A three-helix minibinder on an SDR-family oxidoreductase: how side chains at the interface shape predicted binding

The target is an SDR family NAD(P)-dependent oxidoreductase from Actinomycetes, and the sequence shown may be one domain of it. Enzymes of this family use NAD(H) or NADP(H) as a cofactor.

Target sequence: MPSPTNHHSSTHHFIAHHRPAGENHVKYTHELTFDGYDALFEANVPSAYFVTAALIPGMVKHGSGSIINISSMSGKIGMPGGAAYGATKAALSSMTQSWAAELADAGIRVNAVAPGPVYTAVQDPSVTAAIGDSTALKRAAQPEEIADSIAFLASDRASYITGAILSVDGGRTAI

Starting binder, 69 residues: MTLEEAIEELEEAIENGSDDIPEEAKEVMEAALEEAKKILPNAEDEELKQSIEIILIAFLILIKREKEK

Predicted starting complex, target first:
Amino acid sequence: MPSPTNHHSSTHHFIAHHRPAGENHVKYTHELTFDGYDALFEANVPSAYFVTAALIPGMVKHGSGSIINISSMSGKIGMPGGAAYGATKAALSSMTQSWAAELADAGIRVNAVAPGPVYTAVQDPSVTAAIGDSTALKRAAQPEEIADSIAFLASDRASYITGAILSVDGGRTAI
Amino acid sequence: MTLEEAIEELEEAIENGSDDIPEEAKEVMEAALEEAKKILPNAEDEELKQSIEIILIAFLILIKREKEK
Repeated sequence: MPSPTNHHSSTHHFIAHHRPAGENHVKYTHELTFDGYDALFEANVPSAYFVTAALIPGMVKHGSGSIINISSMSGKIGMPGGAAYGATKAALSSMTQSWAAELADAGIRVNAVAPGPVYTAVQDPSVTAAIGDSTALKRAAQPEEIADSIAFLASDRASYITGAILSVDGGRTAI
Repeated sequence: MTLEEAIEELEEAIENGSDDIPEEAKEVMEAALEEAKKILPNAEDEELKQSIEIILIAFLILIKREKEK
């Protein structure tokens, strides 16, 4: 008989992103100010990096964990007005892969979801629906459809998944 | 589900199931709730509200799955 297995079912879920209030993320390149550019990067790149850095020692001590970053389809495809924003999301995807490699020996998995258009109460549903029409599924997602993917990646059912940037975008970036 | 509804439901789920939630997970959930409450009155920060709403719903799904074990 093999040695007793460790039935470890800890799950960890982290807020990876914080943005300044009121900042518009869609700007043509010549219209985005230095301060607007700097705020976009601060919200998505150093903030994610150092929040993750602060969490790592505790997770390593625990011997398990799952970090899920929220990227975007904008980090995978080009969109007008998305040069700075998309770059921050691509950086987050790159950091996800590096952290997965770095933390695997500690029993920590690191993944990201890259959502497409999502209905929320705070967004104009007609704009969301229009972007949804461009997806292969011809609709935007409900928030629960993105959250379900995050919960799966956080769970022990995803035990062999690390370093993945999971498109949850109705097939938008596949077409 | 709205951000306000997700906050209320997660607070109730933590309170009702606190013995079943690992302490590290509870700390992360509570930090997410504090951030969500801080941004709730700011209507202009739509993407941040969306991201936080999705995260709170993911925590609710995880709590529900633990109770079903």

The binder's third helix, running from about E46 to R65, lay across most of the site. Its middle, at I54, I57, A58 and I61, rested on a target helix containing P143, E144, I146, A147, D148, I150 and A151. Near the start of the binder helix, E46 and K49 met the target's V122, Q50 met V118 and T120, L48 met H18, and E47 paired with R19 and Y85. Farther along, I55 covered the target's I70, and R65 formed a salt bridge with D148. The other helices contributed less, chiefly through V28 on H13 and E24 on H62. Every structure and every verdict below was computed; no laboratory binding measurement supports any of them.

The first mutant carried four swaps: N42H, E53I, I57→K and F59→N. In the working design, I57 packed against the target's E144 and A147, E53 lightly touched T120 and P143, N42 grazed A21, and F59 had no lasting contact. The mutant was inferior by the score. K57 formed a salt bridge with E144 and N59 reached F14, but the binder shifted, and contacts with A121, Y85 and V122 disappeared. One likely factor is that charged lysine replaced a nonpolar side chain beside A147, though four swaps came together. The working design stayed as it was.

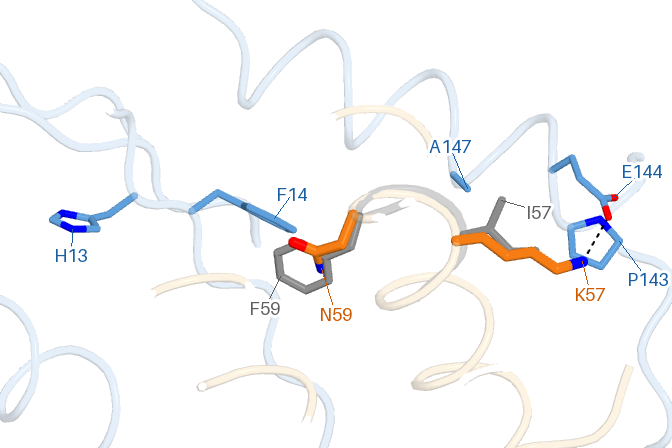
Close-up of I57→K and F59→N with the target's H13, F14, P143, E144 and A147; the old side chains are gray, the new ones orange and the target's residues blue. Here and below, any dashes link polar atoms that lie close in one sampled model; a bond that most other predictions lack is treated as absent in the text.

The next mutant combined V28→T and L62→T. V28 packed on the target's H13, and L62, late in helix 3, packed on A151. Predicted binding was unchanged, and the swaps were not kept. Both threonines made only light contacts, T28 with T11, H12 and H13, and T62 with A151. Threonine is smaller than leucine and more polar than either old residue, which may explain the thinner contacts; the score suggests that neither place was decisive.

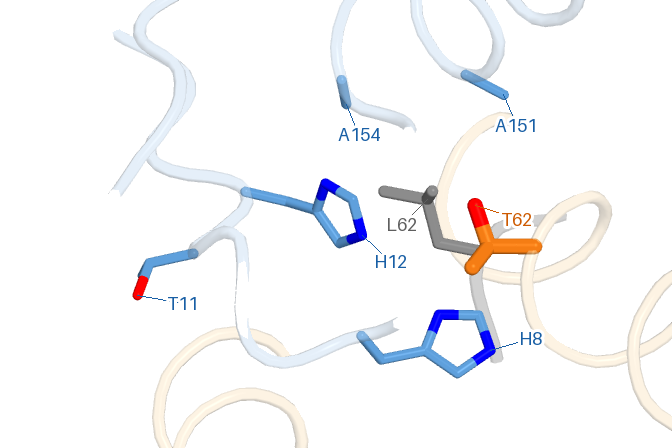
Close-up of L62→T with the target's H8, T11, H12, A151 and A154.

I57→Y was then tried alone, again replacing the isoleucine that lay on the target's E144 and A147. The result was a predicted loss, so I57 remained. Y57 packed on P143 and A147 instead, and the binder moved. Tyrosine is bulkier than isoleucine and carries a polar hydroxyl, so it probably could not take the same place without disturbing its surroundings.

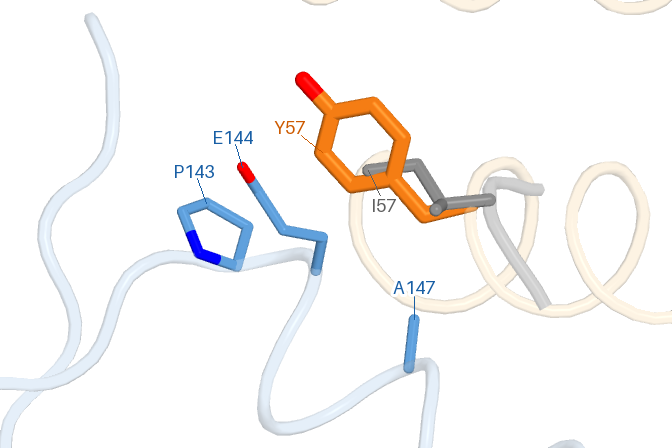
Close-up of I57→Y with the target's P143, E144 and A147.

Another mutant paired E46→Q with F59→I. E46, at the start of helix 3, packed on the target's V122; F59 still had no steady contact. Predicted affinity decreased sharply, and the working design was retained. The model did not settle on a trustworthy placement for this mutant, so its contacts cannot explain the drop. Glutamine removes the negative charge at 46 and isoleucine removes the aromatic ring at 59, but the blame cannot be divided between them.

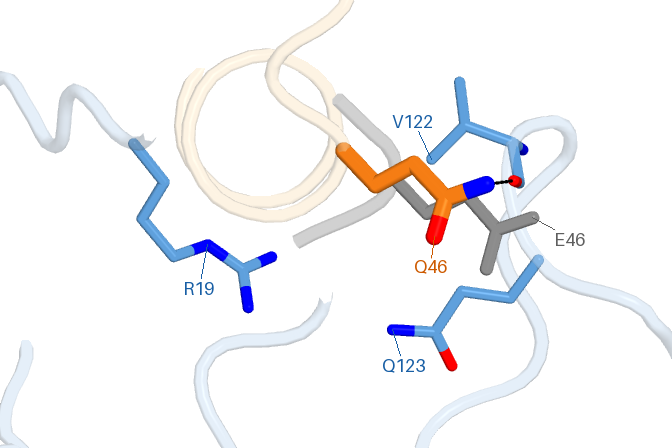
Close-up of E46→Q with the target's R19, V122 and Q123.

The next swap, Q50→L, stood alone. The side chain of Q50 hydrogen-bonded to the backbone of the target's V118 and packed on T120. The mutant was superior by the score and became the working design. L50 packed on V118, T120 and P143, while K49 lost its contact with V122. The hydrogen bond was gone, but a nonpolar side chain now lay against valine and proline, a likely reason for the gain.

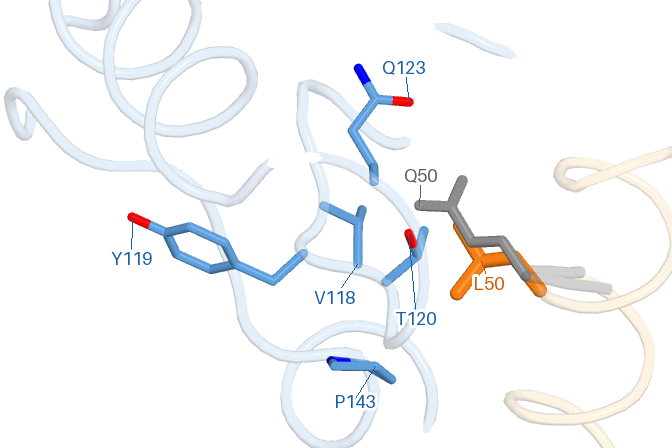
Close-up of Q50→L with the target's V118, Y119, T120, Q123 and P143.

K69→R changed the binder's last residue, which had no steady contact with the target. The score stayed level, and K69 was kept. R69 only brushed S9. Both side chains are positively charged, so little change in character was to be expected.

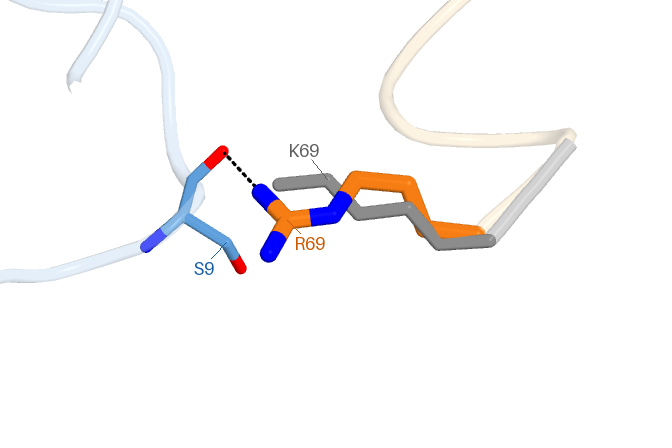
Close-up of K69→R with the target's S9.

At the other end of the chain, M1→L replaced a residue whose backbone hydrogen-bonded to the target's E144. Predicted affinity held steady, and M1 stayed. L1 touched E144 only lightly. Both side chains are nonpolar, and the weakened contact had no visible cost.

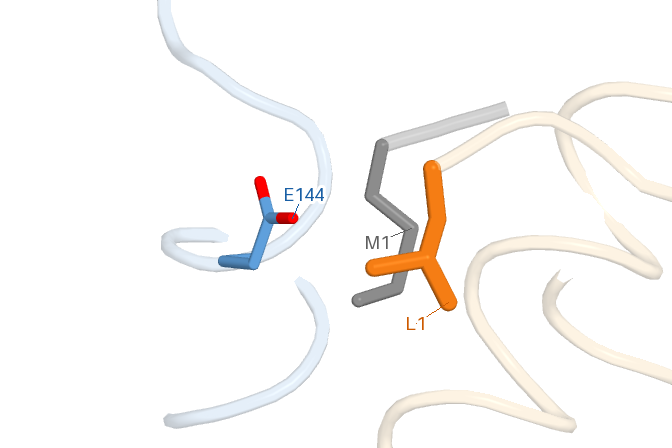
Close-up of M1→L with the target's E144.

The next mutant joined A25→T in helix 2 to E66→I near the end of helix 3. Neither old residue had a steady contact with the target. Predicted binding was reduced, and both swaps were dropped. T25 grazed T11, I66 touched nothing lasting, the binder shifted, and D45 lost its salt bridge with the target's R19. That lost charge pairing may have contributed, but the contacts do not show which swap moved the binder.

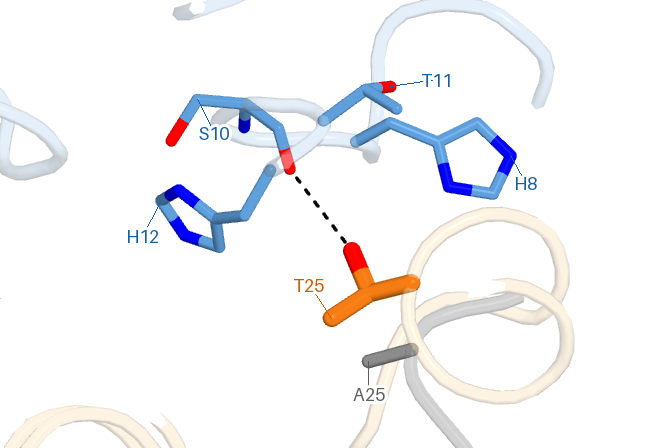
Close-up of A25→T with the target's H8, S10, T11 and H12.

S51→L and I57→F came together next. S51 lightly touched the target's I70, and I57 again packed on E144 and A147. The mutant suffered a large predicted loss and was set aside. L51 did pack on I70, while F57 packed on P143 and E144 but no longer on A147. A phenylalanine is bulkier than isoleucine and may fit poorly at 57, in line with the tyrosine result, although S51→L could also have contributed.

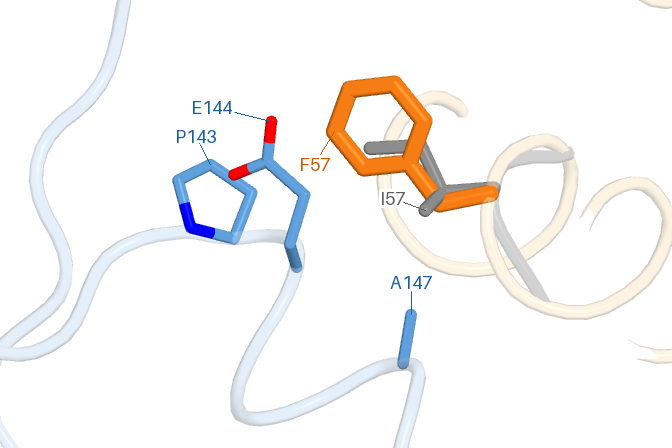
Close-up of I57→F with the target's P143, E144 and A147.

A set of four swaps followed: E9→K, A43→S, L48→V and E53→L. E9 and A43 had no steady contact, L48 packed on the target's H18, and E53 packed on P143. The set brought a predicted gain, and all four swaps entered the working design. V48 packed on H18, R19 and P20, and L53 on P143, while D45 and E47 lost their salt bridges with R19. Leucine is a more natural partner for proline than charged glutamate, which may have helped, but no single swap can be credited.

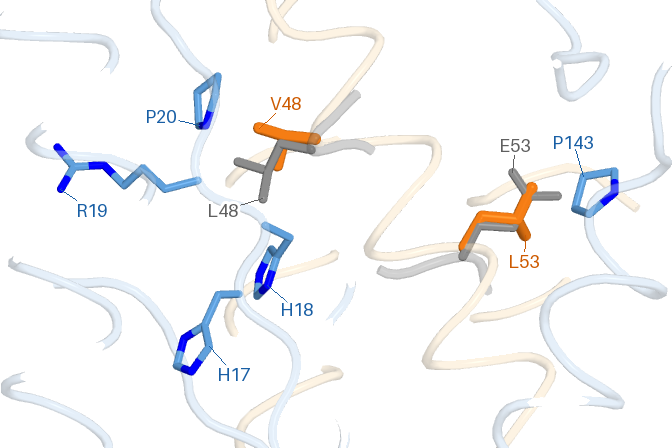
Close-up of L48→V and E53→L with the target's H17, H18, R19, P20 and P143.

Another four-part mutant brought M1→K, E46→Y, V48→W and F59→V. M1 held the target's E144 through its backbone, E46 packed on V122, V48 on H18, R19 and P20, and F59 now on F14. It was far inferior by the score, and the working design did not change. As with the E46→Q and F59→I pair, no reliable placement emerged, so the new contacts are unknown and the cause cannot be assigned.

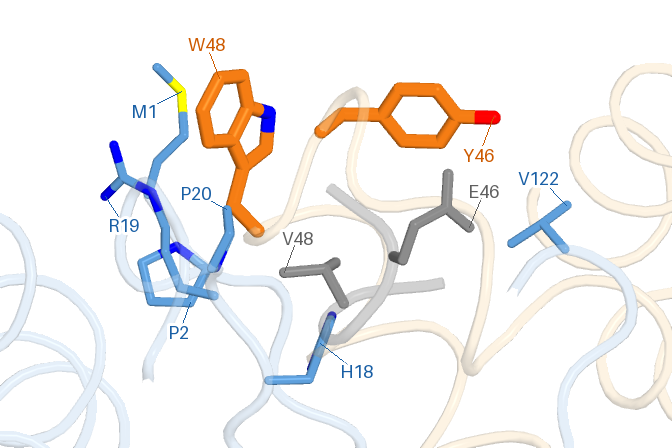
Close-up of V48→W and E46→Y, laid onto the earlier design's pose, with the target's M1, P2, H18, R19, P20 and V122.

S51→A was tested alone; S51 packed on the target's H18 in this version of the design. The score barely moved, and serine stayed. A51 only grazed I70. Serine and alanine are both small, so the swap probably offered little to gain or lose.

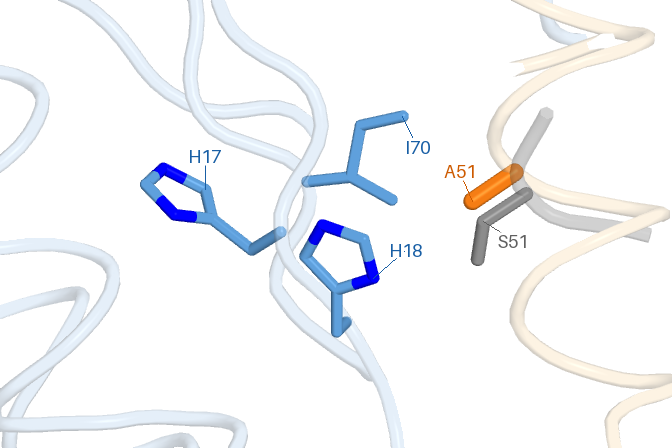
Close-up of S51→A with the target's H17, H18 and I70.

E23→P and R65→E were made together. E23, in helix 2, had no steady contact; R65, at the far end of helix 3, only brushed the target's D148, A151 and F152. Predicted affinity increased, and both swaps were carried forward. P23 still touched nothing, but E65 formed a salt bridge with R157. Pairing opposite charges is a plausible source of the gain, although the part played by P23 was not tested separately.

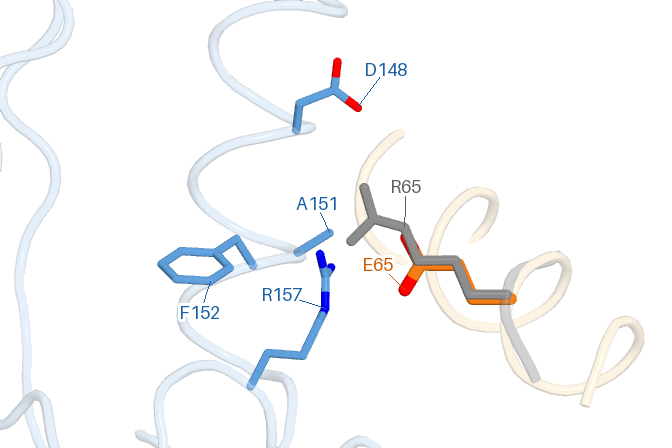
Close-up of R65→E with the target's D148, A151, F152 and R157.

The next mutant returned leucine to position 48 and enlarged 51: V48→L with S51→I. V48 packed on the target's P20, and S51 lightly touched I70. No real change was predicted, and neither swap was kept. L48 packed on R19, and I51 on H17 and I70. Valine and leucine are both nonpolar and appear interchangeable here, at least in this pairing.

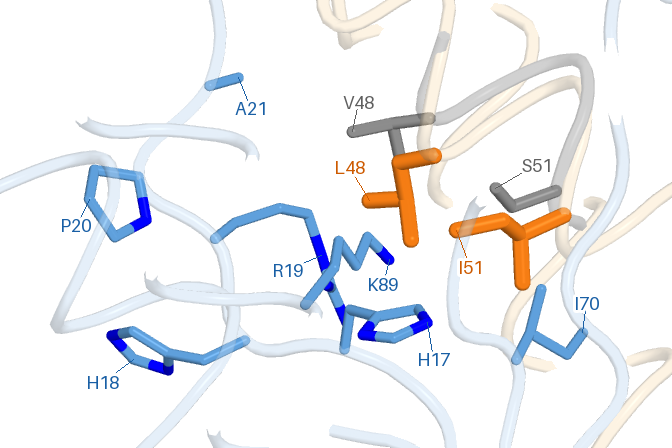
Close-up of V48→L and S51→I with the target's H17, H18, R19, P20, A21, I70 and K89.

S51→I was then made alone, from the same light contact with the target's I70. It ranked level with the working design, which kept its serine. I51 only skimmed H18 and I70. The added nonpolar bulk found little to press against, which may be why it brought no benefit.

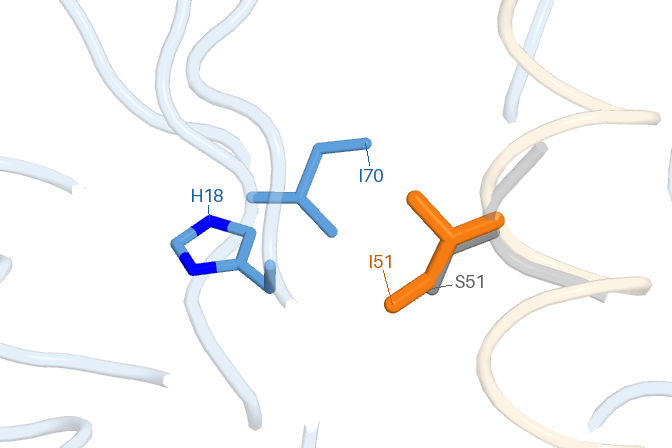
Close-up of S51→I with the target's H18 and I70.

Four swaps made up the following mutant: M1→L, A25→I, I39→L and L62→F. M1 hydrogen-bonded to the target's E144 through its backbone, A25 grazed H12, I39 had no steady contact, and L62 packed on A151. The predicted loss was large, and all four were discarded. F62 lost its hold on A151, L1 and I25 made only light contacts, and L39 grazed H18. Phenylalanine's bulk may not suit position 62, but the swaps were not separated.

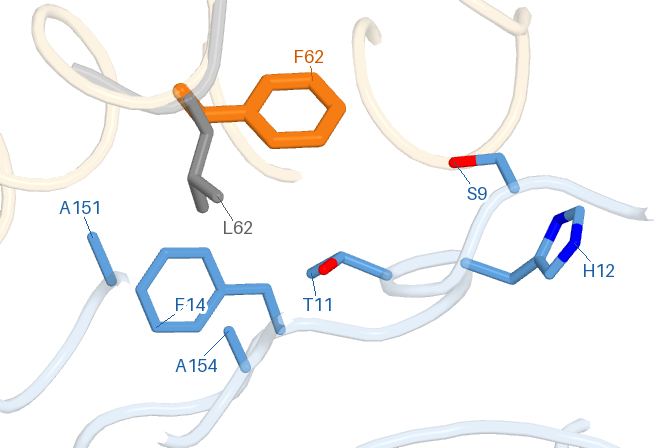
Close-up of L62→F with the target's S9, T11, H12, F14, A151 and A154.

K69→R was also tried in this later design, where K69 lightly touched the target's S10. Predicted binding was again unchanged, and lysine stayed. R69 brushed H8 instead, one slight contact for another with the same charge.

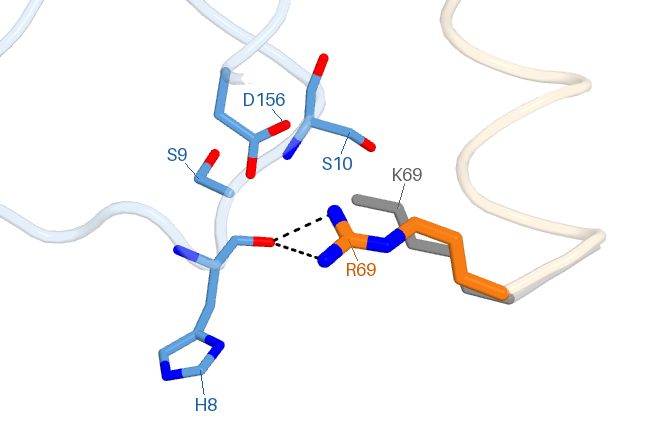
Close-up of K69→R with the target's H8, S9, S10 and D156.

The best design overall was therefore the one that gained E23→P and R65→E, on top of Q50→L and the set E9→K, A43→S, L48→V and E53→L. Its predicted gain over the starting binder was large, and its modelled interface was confident.

Final binder: MTLEEAIEKLEEAIENGSDDIPPEAKEVMEAALEEAKKILPNSEDEEVKLSILIILIAFLILIKEEKEK

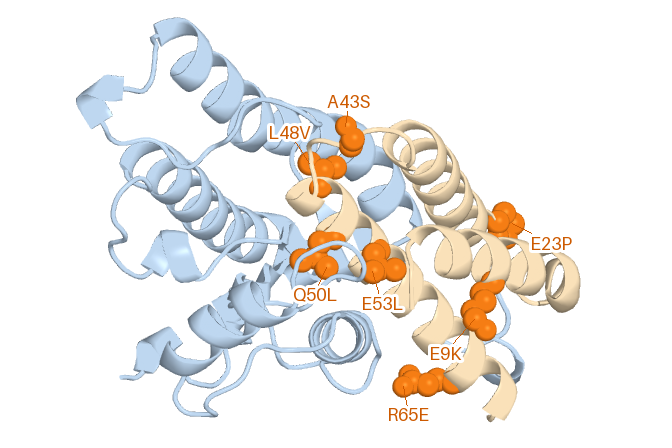
The whole final complex, with the target in pale blue, the binder in pale orange and the side chains that differ from the start as orange spheres.

What this target wants, as far as the predictions show, is a mostly nonpolar helix with charges placed at chosen points. I54, I57, A58 and I61 form the center, against the target's P143 to A151. Position 57 favors isoleucine: tyrosine alone lowered the ranking, and lysine and phenylalanine appeared only in mutants that lost. Position 50 favors leucine beside V118, T120 and P143, the clearest single-swap gain. Leucine at 53, facing P143, came with a gain but was never isolated. Position 48 accepts valine or leucine near R19 and P20, while tryptophan there appeared only in a failed group. At 65, glutamate facing R157 is favored, with the reservation that E23→P came with it.

It seems prudent to keep E46 by V122 and F59 by F14, since every mutant that changed either one lost, though always alongside other swaps. Leucine at 62 looks safe against A151; threonine was tolerated, and phenylalanine came with a large loss. Positions 51 and 69 offer little: alanine or isoleucine at 51 and arginine at 69 changed nothing. The predictions advise against bulky rings or charge at 57, and against assuming that a new contact, even a salt bridge, will repay a disturbed nonpolar center.